Designing a minibinder against a phenylacetic acid degradation protein

The target was a phenylacetic acid degradation protein from Pseudomonadota, possibly a single domain of it. The site lay along strands and loops near the two ends of its chain.

Target sequence: MGPGAVLRGDFGRIVMERESNLQDNCVVHTGPDHDTVMEEHAHIGHGAVLHYCRIGRDALVGMNAVVMDDAVIGERTIVAAMSFVRIGAQIPAGVLVTGAPARVVRELTEADLAGKRLGTRLYVELARRCLAGLEPVAPLPAVEAGRRRTHWEVLVRPAPDRQIP

Starting binder, 87 residues: SNIEIVINNEGADRMIIDFHEDGSVTITIEYEDGKTVTVTIIPDEENDEITVVVTDADGNTETITVPFNGKEWTIEIDPDGTVTITH

In silico complex, binder last:
């Protein structure tokens, strides 16, 4: 989970499954009678907002996309950057969706899916190198050892100071 | 002032974050071998403190209380259930 990601709940659960990834400035919100779920290998891009929803296995939610209540993003699906997935939307597996409101624009090919996985790994490796004070480097091969571990980071902050006029 | 909890999710099946009505937060990490680690964060706004209760994969419990101002605290949880607290 990158810097500035915010996990919030009004008495609910947020579930992050194996190797799910939540980039910086994301907002994930849950509440009563809801689990907000990021399934295995789900990737949530910078600044995305997840609200009472389920992100399917290997799905990618693009930067600044918004996924609303009870929406389900099918496995391997890509939600394009800045898309708005409306309340209750049931998005099929293996598709590209875009727009506000988001609509399916096509099915993904194996080449599309392969490119998505490489880009995701490159981003994780570059982020790790920047945190260590190193300059970014060329993409690493998929079988590269040493830096394959992923992390979930949870930042606890003081409750906001509220002033009632 | 921050508490940063870093979870190495290698070998973890999932992480569950429960937001309780009393304002506390419980983080549960479930591992492939059936072991669990829990971290409960209990704010004490009256004293500007947070109490963190950690139960490691072997069932051992550790409790720390940290101020909300001044220092950042890092709690790292490794795949074998080892918990490291640094400041």
């Amino acid at each position: 989970m990158g810097p500035g990601a915010v996990l919030r709940g009004d008495f609910g659960r947020i579930v992050m499954e194996r190797e799910s990834n939540l980039q910086d400035n994301c907002v994930v919100h849950t509440g009563p009678d809801h689990d907000t779920v990021m399934e295995e290998h789900a990737h949530i891009g910078h600044g995305a907002v997840l609200h009472y929803c389920r992100i399917g296995r290997d799905a990618l939610v693009g930067m600044n996309a918004v996924v609303m209540d009870d929406a389900v993003i099918g496995e391997r699906t890509i939600v394009a950057a800045m898309s708005f997935v409306r309340i209750g939307a049931q998005i099929p597996a293996g598709v590209l969706v875009t727009g506000a409101p988001a609509r399916v624009v096509r099915e993904l090919t194996e080449a599309d899916l392969a490119g998505k996985r490489l880009g995701t790994r490159l981003y994780v490796e570059l982020a790790r190198r920047c945190l260590a004070g190193l300059e970014p480097v060329a993409p690493l091969p998929a079988v590269e050892a040493g830096r394959r571990r992923t992390h979930w980071e949870v930042l606890v902050r003081p409750a906001p100071d509220r002033q009632i006029p | 002032s921050n508490i940063e909890i870093v979870i190495n999710n290698e070998g973890a099946d999932r992480m569950i974050i429960d937001f309780h009505e009393d304002g506390s937060v419980t983080i549960t990490i479930e591992y492939e071998d059936g072991k669990t680690v829990t971290v409960t964060i209990i704010p004490d706004e009256e004293n500007d403190e947070i109490t963190v209760v950690v139960t490691d994969a072997d069932g051992n419990t550790e409790t720390i209380t940290v101020p909300f101002n001044g220092k950042e605290w890092t709690i790292e949880i490794d795949p074998d259930g080892t918990v490291t607290i640094t400041h």

All structures and binding effects here were computed, and none were measured. Initially, the binder's first strand paired with the target's Thr150 to Val156, and its second with Gly12 to Arg18. A script made swaps in the best binder so far, called the baseline.

The first mutant changed asparagine 2 to serine and aspartate 78 to glutamate. Its predicted hold was neither firmer nor looser. In a shifted pose, loop residue Ser2 gained a backbone hydrogen bond to the target's Ala159, but binder Ile5 lost one to Val154, perhaps an even trade. Glu78, in the seventh strand, only grazed the target. Neither swap was kept.

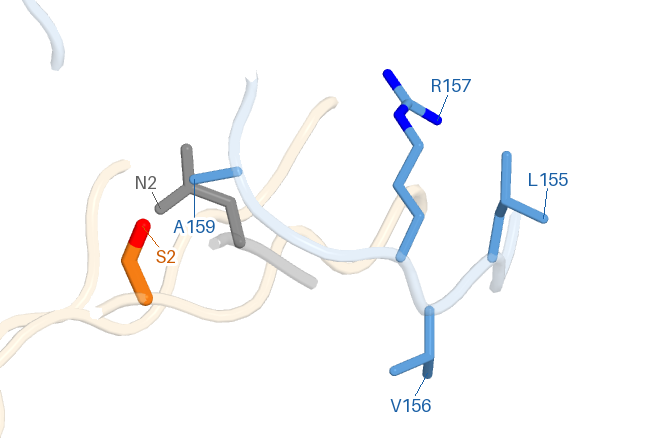
Asparagine 2 to serine near target Leu155, Val156, Arg157 and Ala159, with the old side chain gray, the new one orange and target residues blue. In every panel, a dashed line is a polar contact in that particular model; some don't hold up in repeat predictions, and the text doesn't count them.

Isoleucine 7 to valine and glutamate 10 to aspartate were predicted to make the binder more potent. The smaller Val7 preserved the first strand's packing and backbone bond with the target's Trp152, while loop residue Asp10 made no lasting contact. Binder Phe19 added packing against the target's Phe11, but the contacts did not clearly explain the gain. Both swaps entered the baseline.

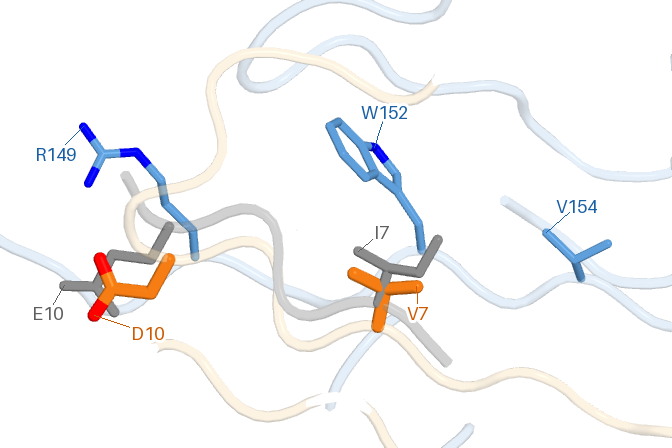
Isoleucine 7 to valine and glutamate 10 to aspartate, with target Arg149, Trp152 and Val154.

Following isoleucine 3 to valine and aspartate 18 to glutamate, the modelled complex was less stable. Ile3 had bonded to the backbone of the target's Val156, whereas Val3 lay against Trp152, suggesting that the first strand had slipped. Glu18, in the second strand, still touched the target's Arg13. The baseline stayed.

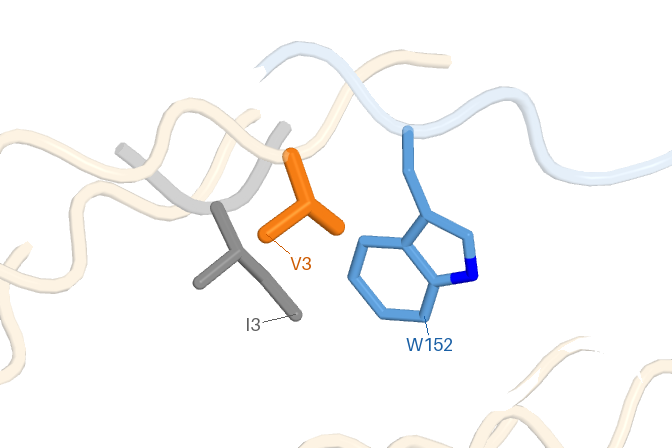
Isoleucine 3 to valine beside target Trp152, with the old binder overlaid on the new pose.

The model said that glycine 11 to glutamine, isoleucine 17 to leucine and phenylalanine 19 to asparagine greatly weakened the interface, and they were dropped. Phe19, on the second strand, had packed against the target's Arg8, Gly9, Phe11, Ile14 and Thr30. Small, polar Asn19 kept only the backbone bond to Gly12. That seemed the likeliest cause, since Leu17 gained packing and loop position 11 had hardly touched the target.

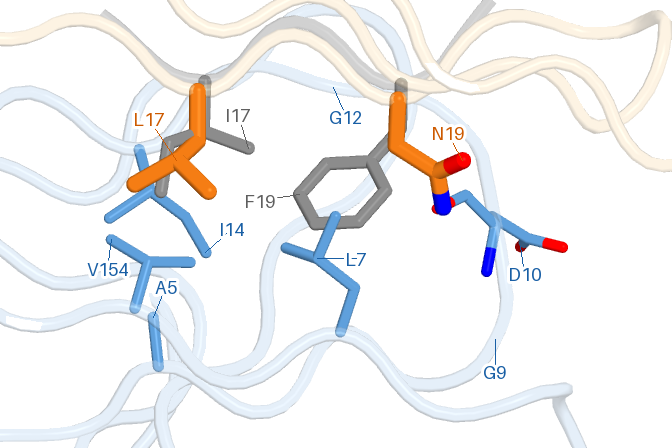
Phenylalanine 19 to asparagine and isoleucine 17 to leucine, with target Leu7, Gly9, Gly12 and Ile14.

With arginine 14, methionine 15 and isoleucine 16 each changed to leucine, the binder was expected to bind more loosely. Along this second strand, Leu14 gave up packing on the target's Glu17, while Leu16 kept its contacts. Branched Leu15 touched the target's Met16 but missed Trp152 and Val154, which the longer methionine had reached. The pose shifted, and none of the swaps was kept.

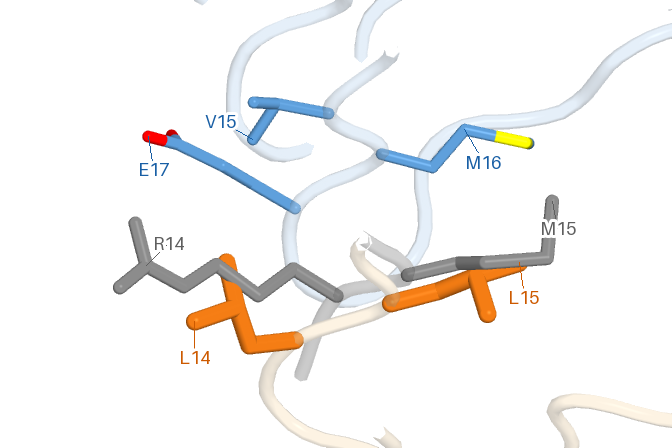
Methionine 15 and arginine 14 to leucine, overlaid on the new pose near target Val15, Met16 and Glu17.

Phenylalanine 19 to methionine, histidine 20 to lysine and glutamate 45 to aspartate fell below the baseline in predicted binding. Met19 still touched the target's Arg8, Gly9 and Ile14 but lost Phe11 and Thr30, perhaps because a slim chain covers less than a ring. Position 20 remained marginal, and loop residue Asp45 lost contact with the target's Arg162. All were discarded.

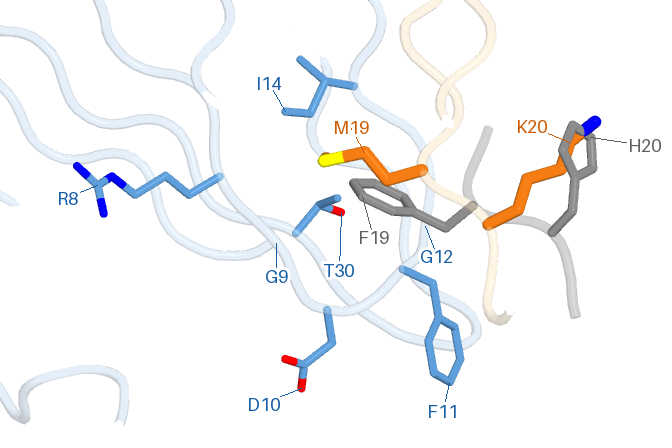
Phenylalanine 19 to methionine and histidine 20 to lysine, overlaid on the new pose near target Arg8, Phe11, Ile14 and Thr30.

Isoleucine 16 to serine with phenylalanine 19 to histidine gave a far looser predicted hold. Little Ser16 no longer packed on the target's Val15. His19 hydrogen-bonded to the target's Gly9 but lost Phe11, Ile14 and Thr30, suggesting that a polar ring was a poor substitute. The first strand also shed backbone bonds as the pose moved. The baseline stood.

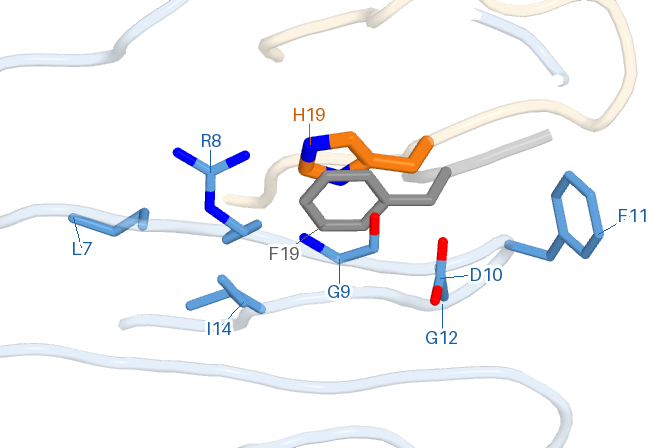
Phenylalanine 19 to histidine among target Arg8, Gly9, Phe11 and Ile14.

Methionine 15 to glutamine and glutamate 46 to isoleucine lowered the predicted potency and were set aside. Loop position 46 had no steady contact either way. Gln15 kept the target's Trp152 but lost Val154, and the first strand's pairing loosened. An amide probably suited these hydrophobic neighbors less than methionine did.

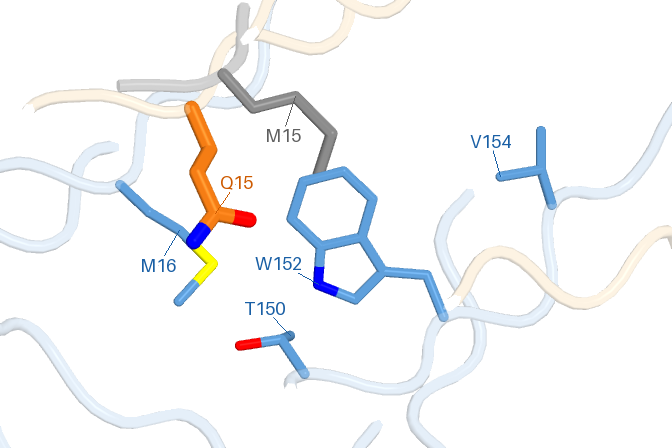
Methionine 15 to glutamine near target Met16, Trp152 and Val154.

After isoleucine 3 to leucine and alanine 12 to aspartate, the computed complex was more stable. Leu3 packed on the target's Val156 in place of a backbone bond. Loop residue 12 left the target's Trp152 and bonded to the backbone of Glu19. The pose shifted, giving binder Ser1 and Asn2 backbone bonds to the target's Gly9 and Ala159. The benefit may have come from this wider rearrangement, and both swaps joined the baseline.

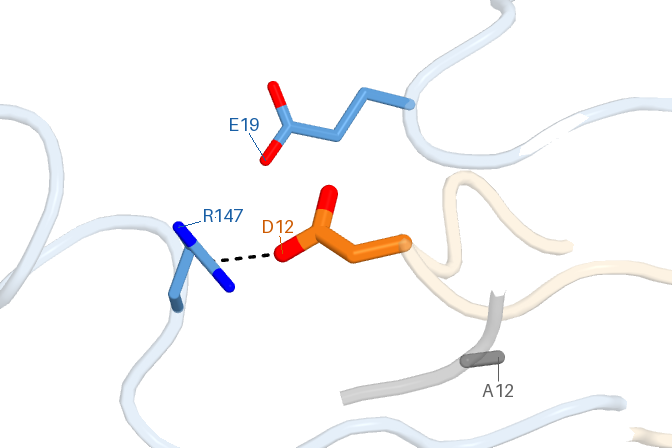
Alanine 12 to aspartate, overlaid on the new pose near target Glu19 and Arg147.

Aspartate 12 to glycine and lysine 71 to tyrosine left the modelled interface about as strong. Gly12 lost packing on the target's Glu19 but retained the backbone bond, suggesting that the acidic side chain was dispensable. Loop position 71 only brushed the target either way. The baseline was unchanged.

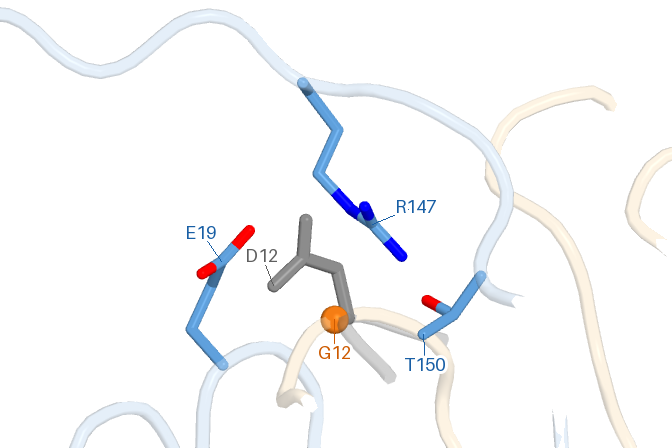
Aspartate 12 to glycine near target Glu19, Arg147 and Thr150.

With aspartate 12 to valine, methionine 15 to valine and phenylalanine 19 to methionine, the binder was predicted to bind much more loosely. It took a different pose, in which Val12 lost the target's Glu19, short Val15 missed Trp152, and Met19 traded the ring's broad packing for Leu7. Any of these could have contributed, and all were dropped.

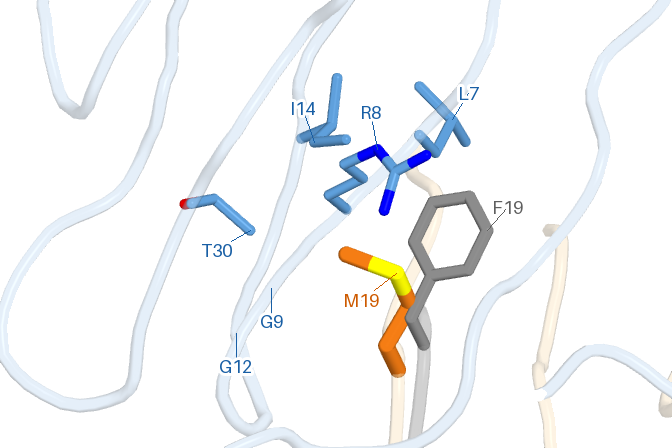
Phenylalanine 19 to methionine, overlaid on the new pose near target Leu7, Gly9, Ile14 and Thr30.

The prediction put aspartate 13 to valine, aspartate 18 to threonine and lysine 71 to aspartate far below the baseline, which stayed. Loop residue Asp13 and strand residue Asp18 had formed salt bridges with the target's Arg18 and Arg13, respectively. Their neutral replacements could not, plausibly explaining the changed pose. Position 71 lost only a glancing contact.

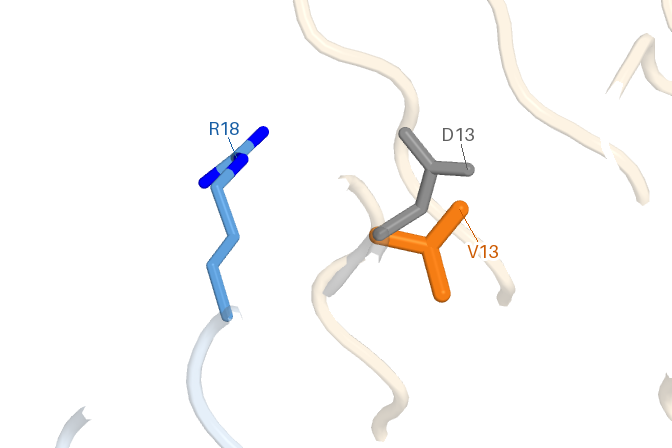
Aspartate 13 to valine, overlaid on the new pose beside target Arg18.

Glutamate 32 to asparagine and isoleucine 77 to valine left the predicted hold about the same. Loop residue Asn32 hydrogen-bonded to the target's Arg18, and binder Glu30 gained a salt bridge to it, perhaps compensating for the missing charge. In the seventh strand, Val77 lost packing on the target's Trp152 but kept the backbone bond. Neither swap was adopted.

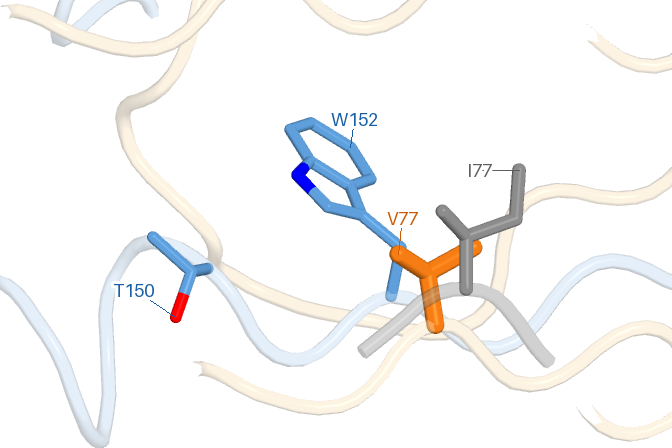
Isoleucine 77 to valine beside target Thr150 and Trp152.

Valine 7 to isoleucine, aspartate 10 to glutamate and aspartate 12 to alanine made the binder far less potent in the model. These reversions restored much of the starting arrangement. Ile7 bonded to the backbone of the target's Trp152 instead of Ala5, and Ala12 left Glu19 for Trp152. Leu3 was still present, so it evidently could not sustain the newer pose alone. The baseline stood.

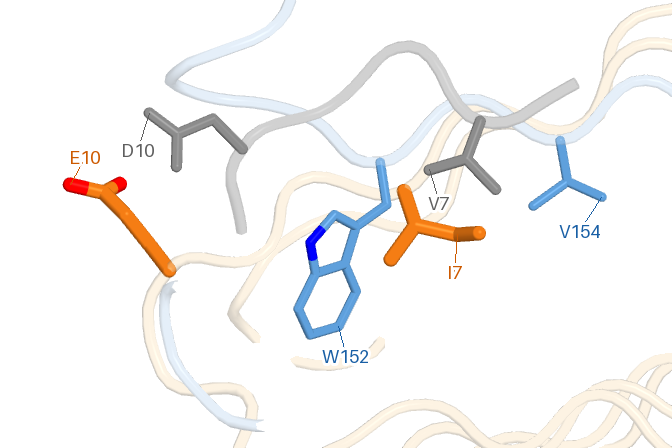
Valine 7 to isoleucine and aspartate 10 to glutamate, overlaid on the new pose near target Trp152 and Val154.

Following asparagine 9 to glutamate, isoleucine 29 to valine and isoleucine 41 to glutamate, the predicted complex was more stable. Asn9 had bonded to the target's His151, whereas Glu9 paired with the backbone of Glu153, despite their like charges. Neighboring Asp10 gained a hydrogen bond to the target's Leu22. Val29 and Glu41, in the third and fourth strands, kept their packing on the target's Trp152 and Val156. A better-seated first strand may have been responsible, and all three swaps became part of the baseline.

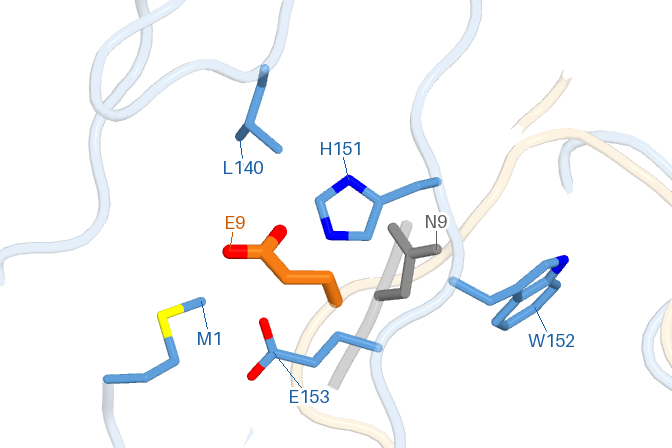
Asparagine 9 to glutamate near target His151, Trp152 and Glu153.

The model said that valine 7 to isoleucine and aspartate 12 to glutamate left the interface intact. Ile7 kept valine's contacts with the target's Ala5, Leu7 and Trp152, so either side chain seemed to fit. Glu12 came close to the like-charged target Glu19 but preserved the backbone bond. With no clear gain, the baseline stayed.

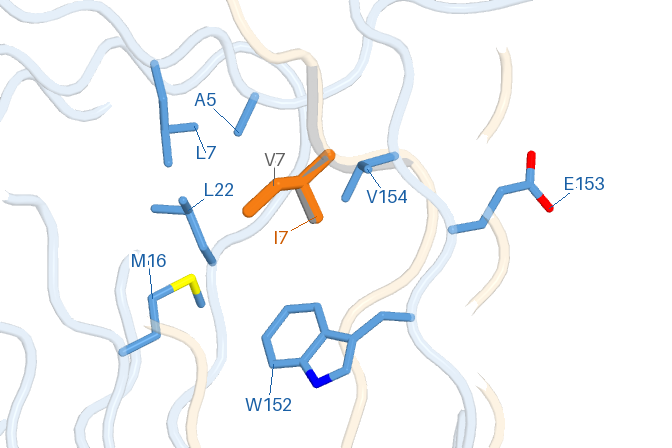
Valine 7 to isoleucine among target Ala5, Leu7 and Trp152.

With glutamate 9 to serine, aspartate 10 to glutamate and isoleucine 17 to histidine, the binder was expected to bind far more loosely. In a different pose, Ser9 lost the target's Glu153, and Glu10 lost aspartate's hydrogen bonds to Asn21 and Leu22. His17 kept its backbone bond to the target's Ile14 but put a polar ring against Leu7. The effects could not be separated, and none of the swaps was kept.

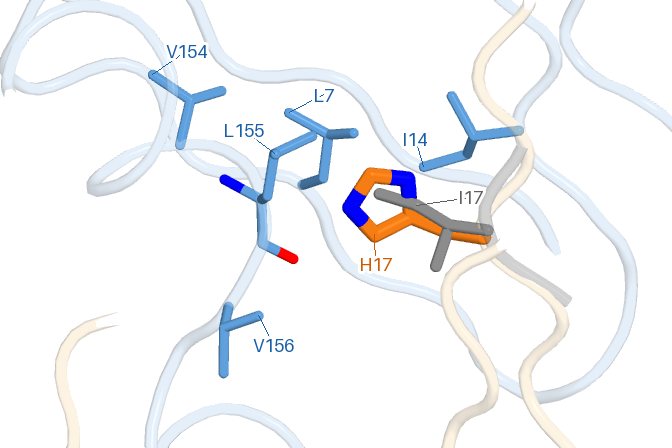
Isoleucine 17 to histidine near target Leu7, Ile14 and Val154.

Glutamate 9 to tryptophan and isoleucine 16 to valine came out below the baseline in predicted binding and were discarded. Val16 still packed on the target's Val15. Trp9 left the target's Glu153 and met Met16, Ser20, Val156, Arg157 and Ala159 in a different pose. Its bulk may have disrupted the strand pairing at a cost those new contacts could not repay.

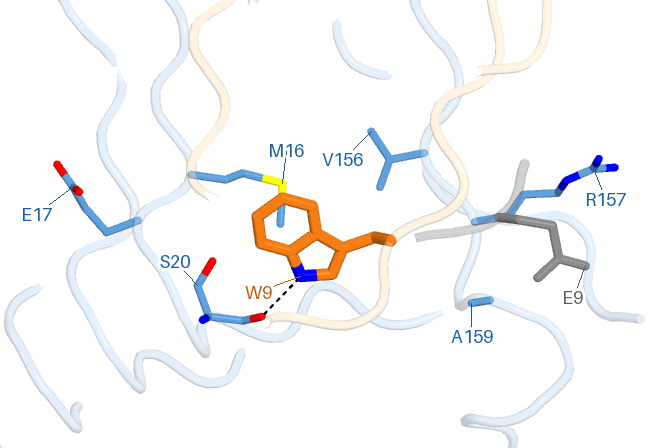
Glutamate 9 to tryptophan, overlaid on the new pose near target Met16, Ser20, Val156 and Arg157.

The best design carried Leu3, Val7, Glu9, Asp10, Asp12, Val29 and Glu41. It was predicted to bind far better than the start, with a confidently modelled interface.

Final sequence: SNLEIVVNEDGDDRMIIDFHEDGSVTITVEYEDGKTVTVTEIPDEENDEITVVVTDADGNTETITVPFNGKEWTIEIDPDGTVTITH

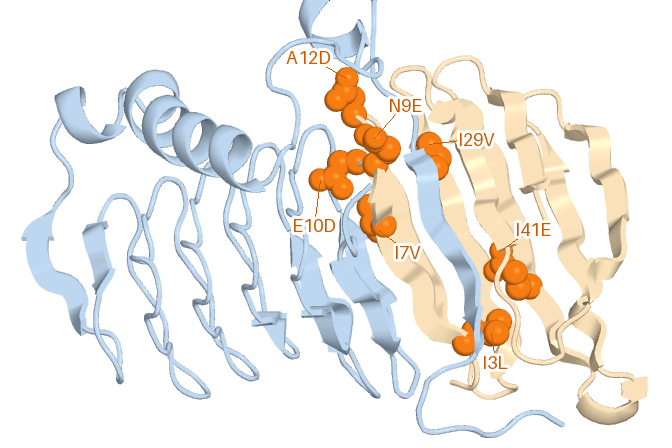
The final complex, with the target pale blue, the binder pale orange and the changed side chains as orange spheres.

The predictions favored a binder that paired with several target strands at once. Its first strand ran between the target's Ala5 to Leu7 and Glu153 to Arg157, its second followed Gly12 to Met16, and its seventh paired with Trp152 to Val156. Most swaps were tested in groups, so the side-chain preferences remained inferences.

On the binder, the favored hydrophobic residues were phenylalanine at 19, methionine at 15 against the target's Trp152, and valine or isoleucine at 7. Aspartates at 13 and 18 matched the target's Arg18 and Arg13, while Glu9 and Asp10 held the region around its Glu153, Asn21 and Leu22. Position 12 seemed to need a backbone bond to the target's Glu19, which aspartate, glycine and glutamate all allowed. The predictions argued against replacing the binder's Phe19 or Met15, neutralizing Asp13 and Asp18 together, putting tryptophan at 9, or using alanine or valine at 12.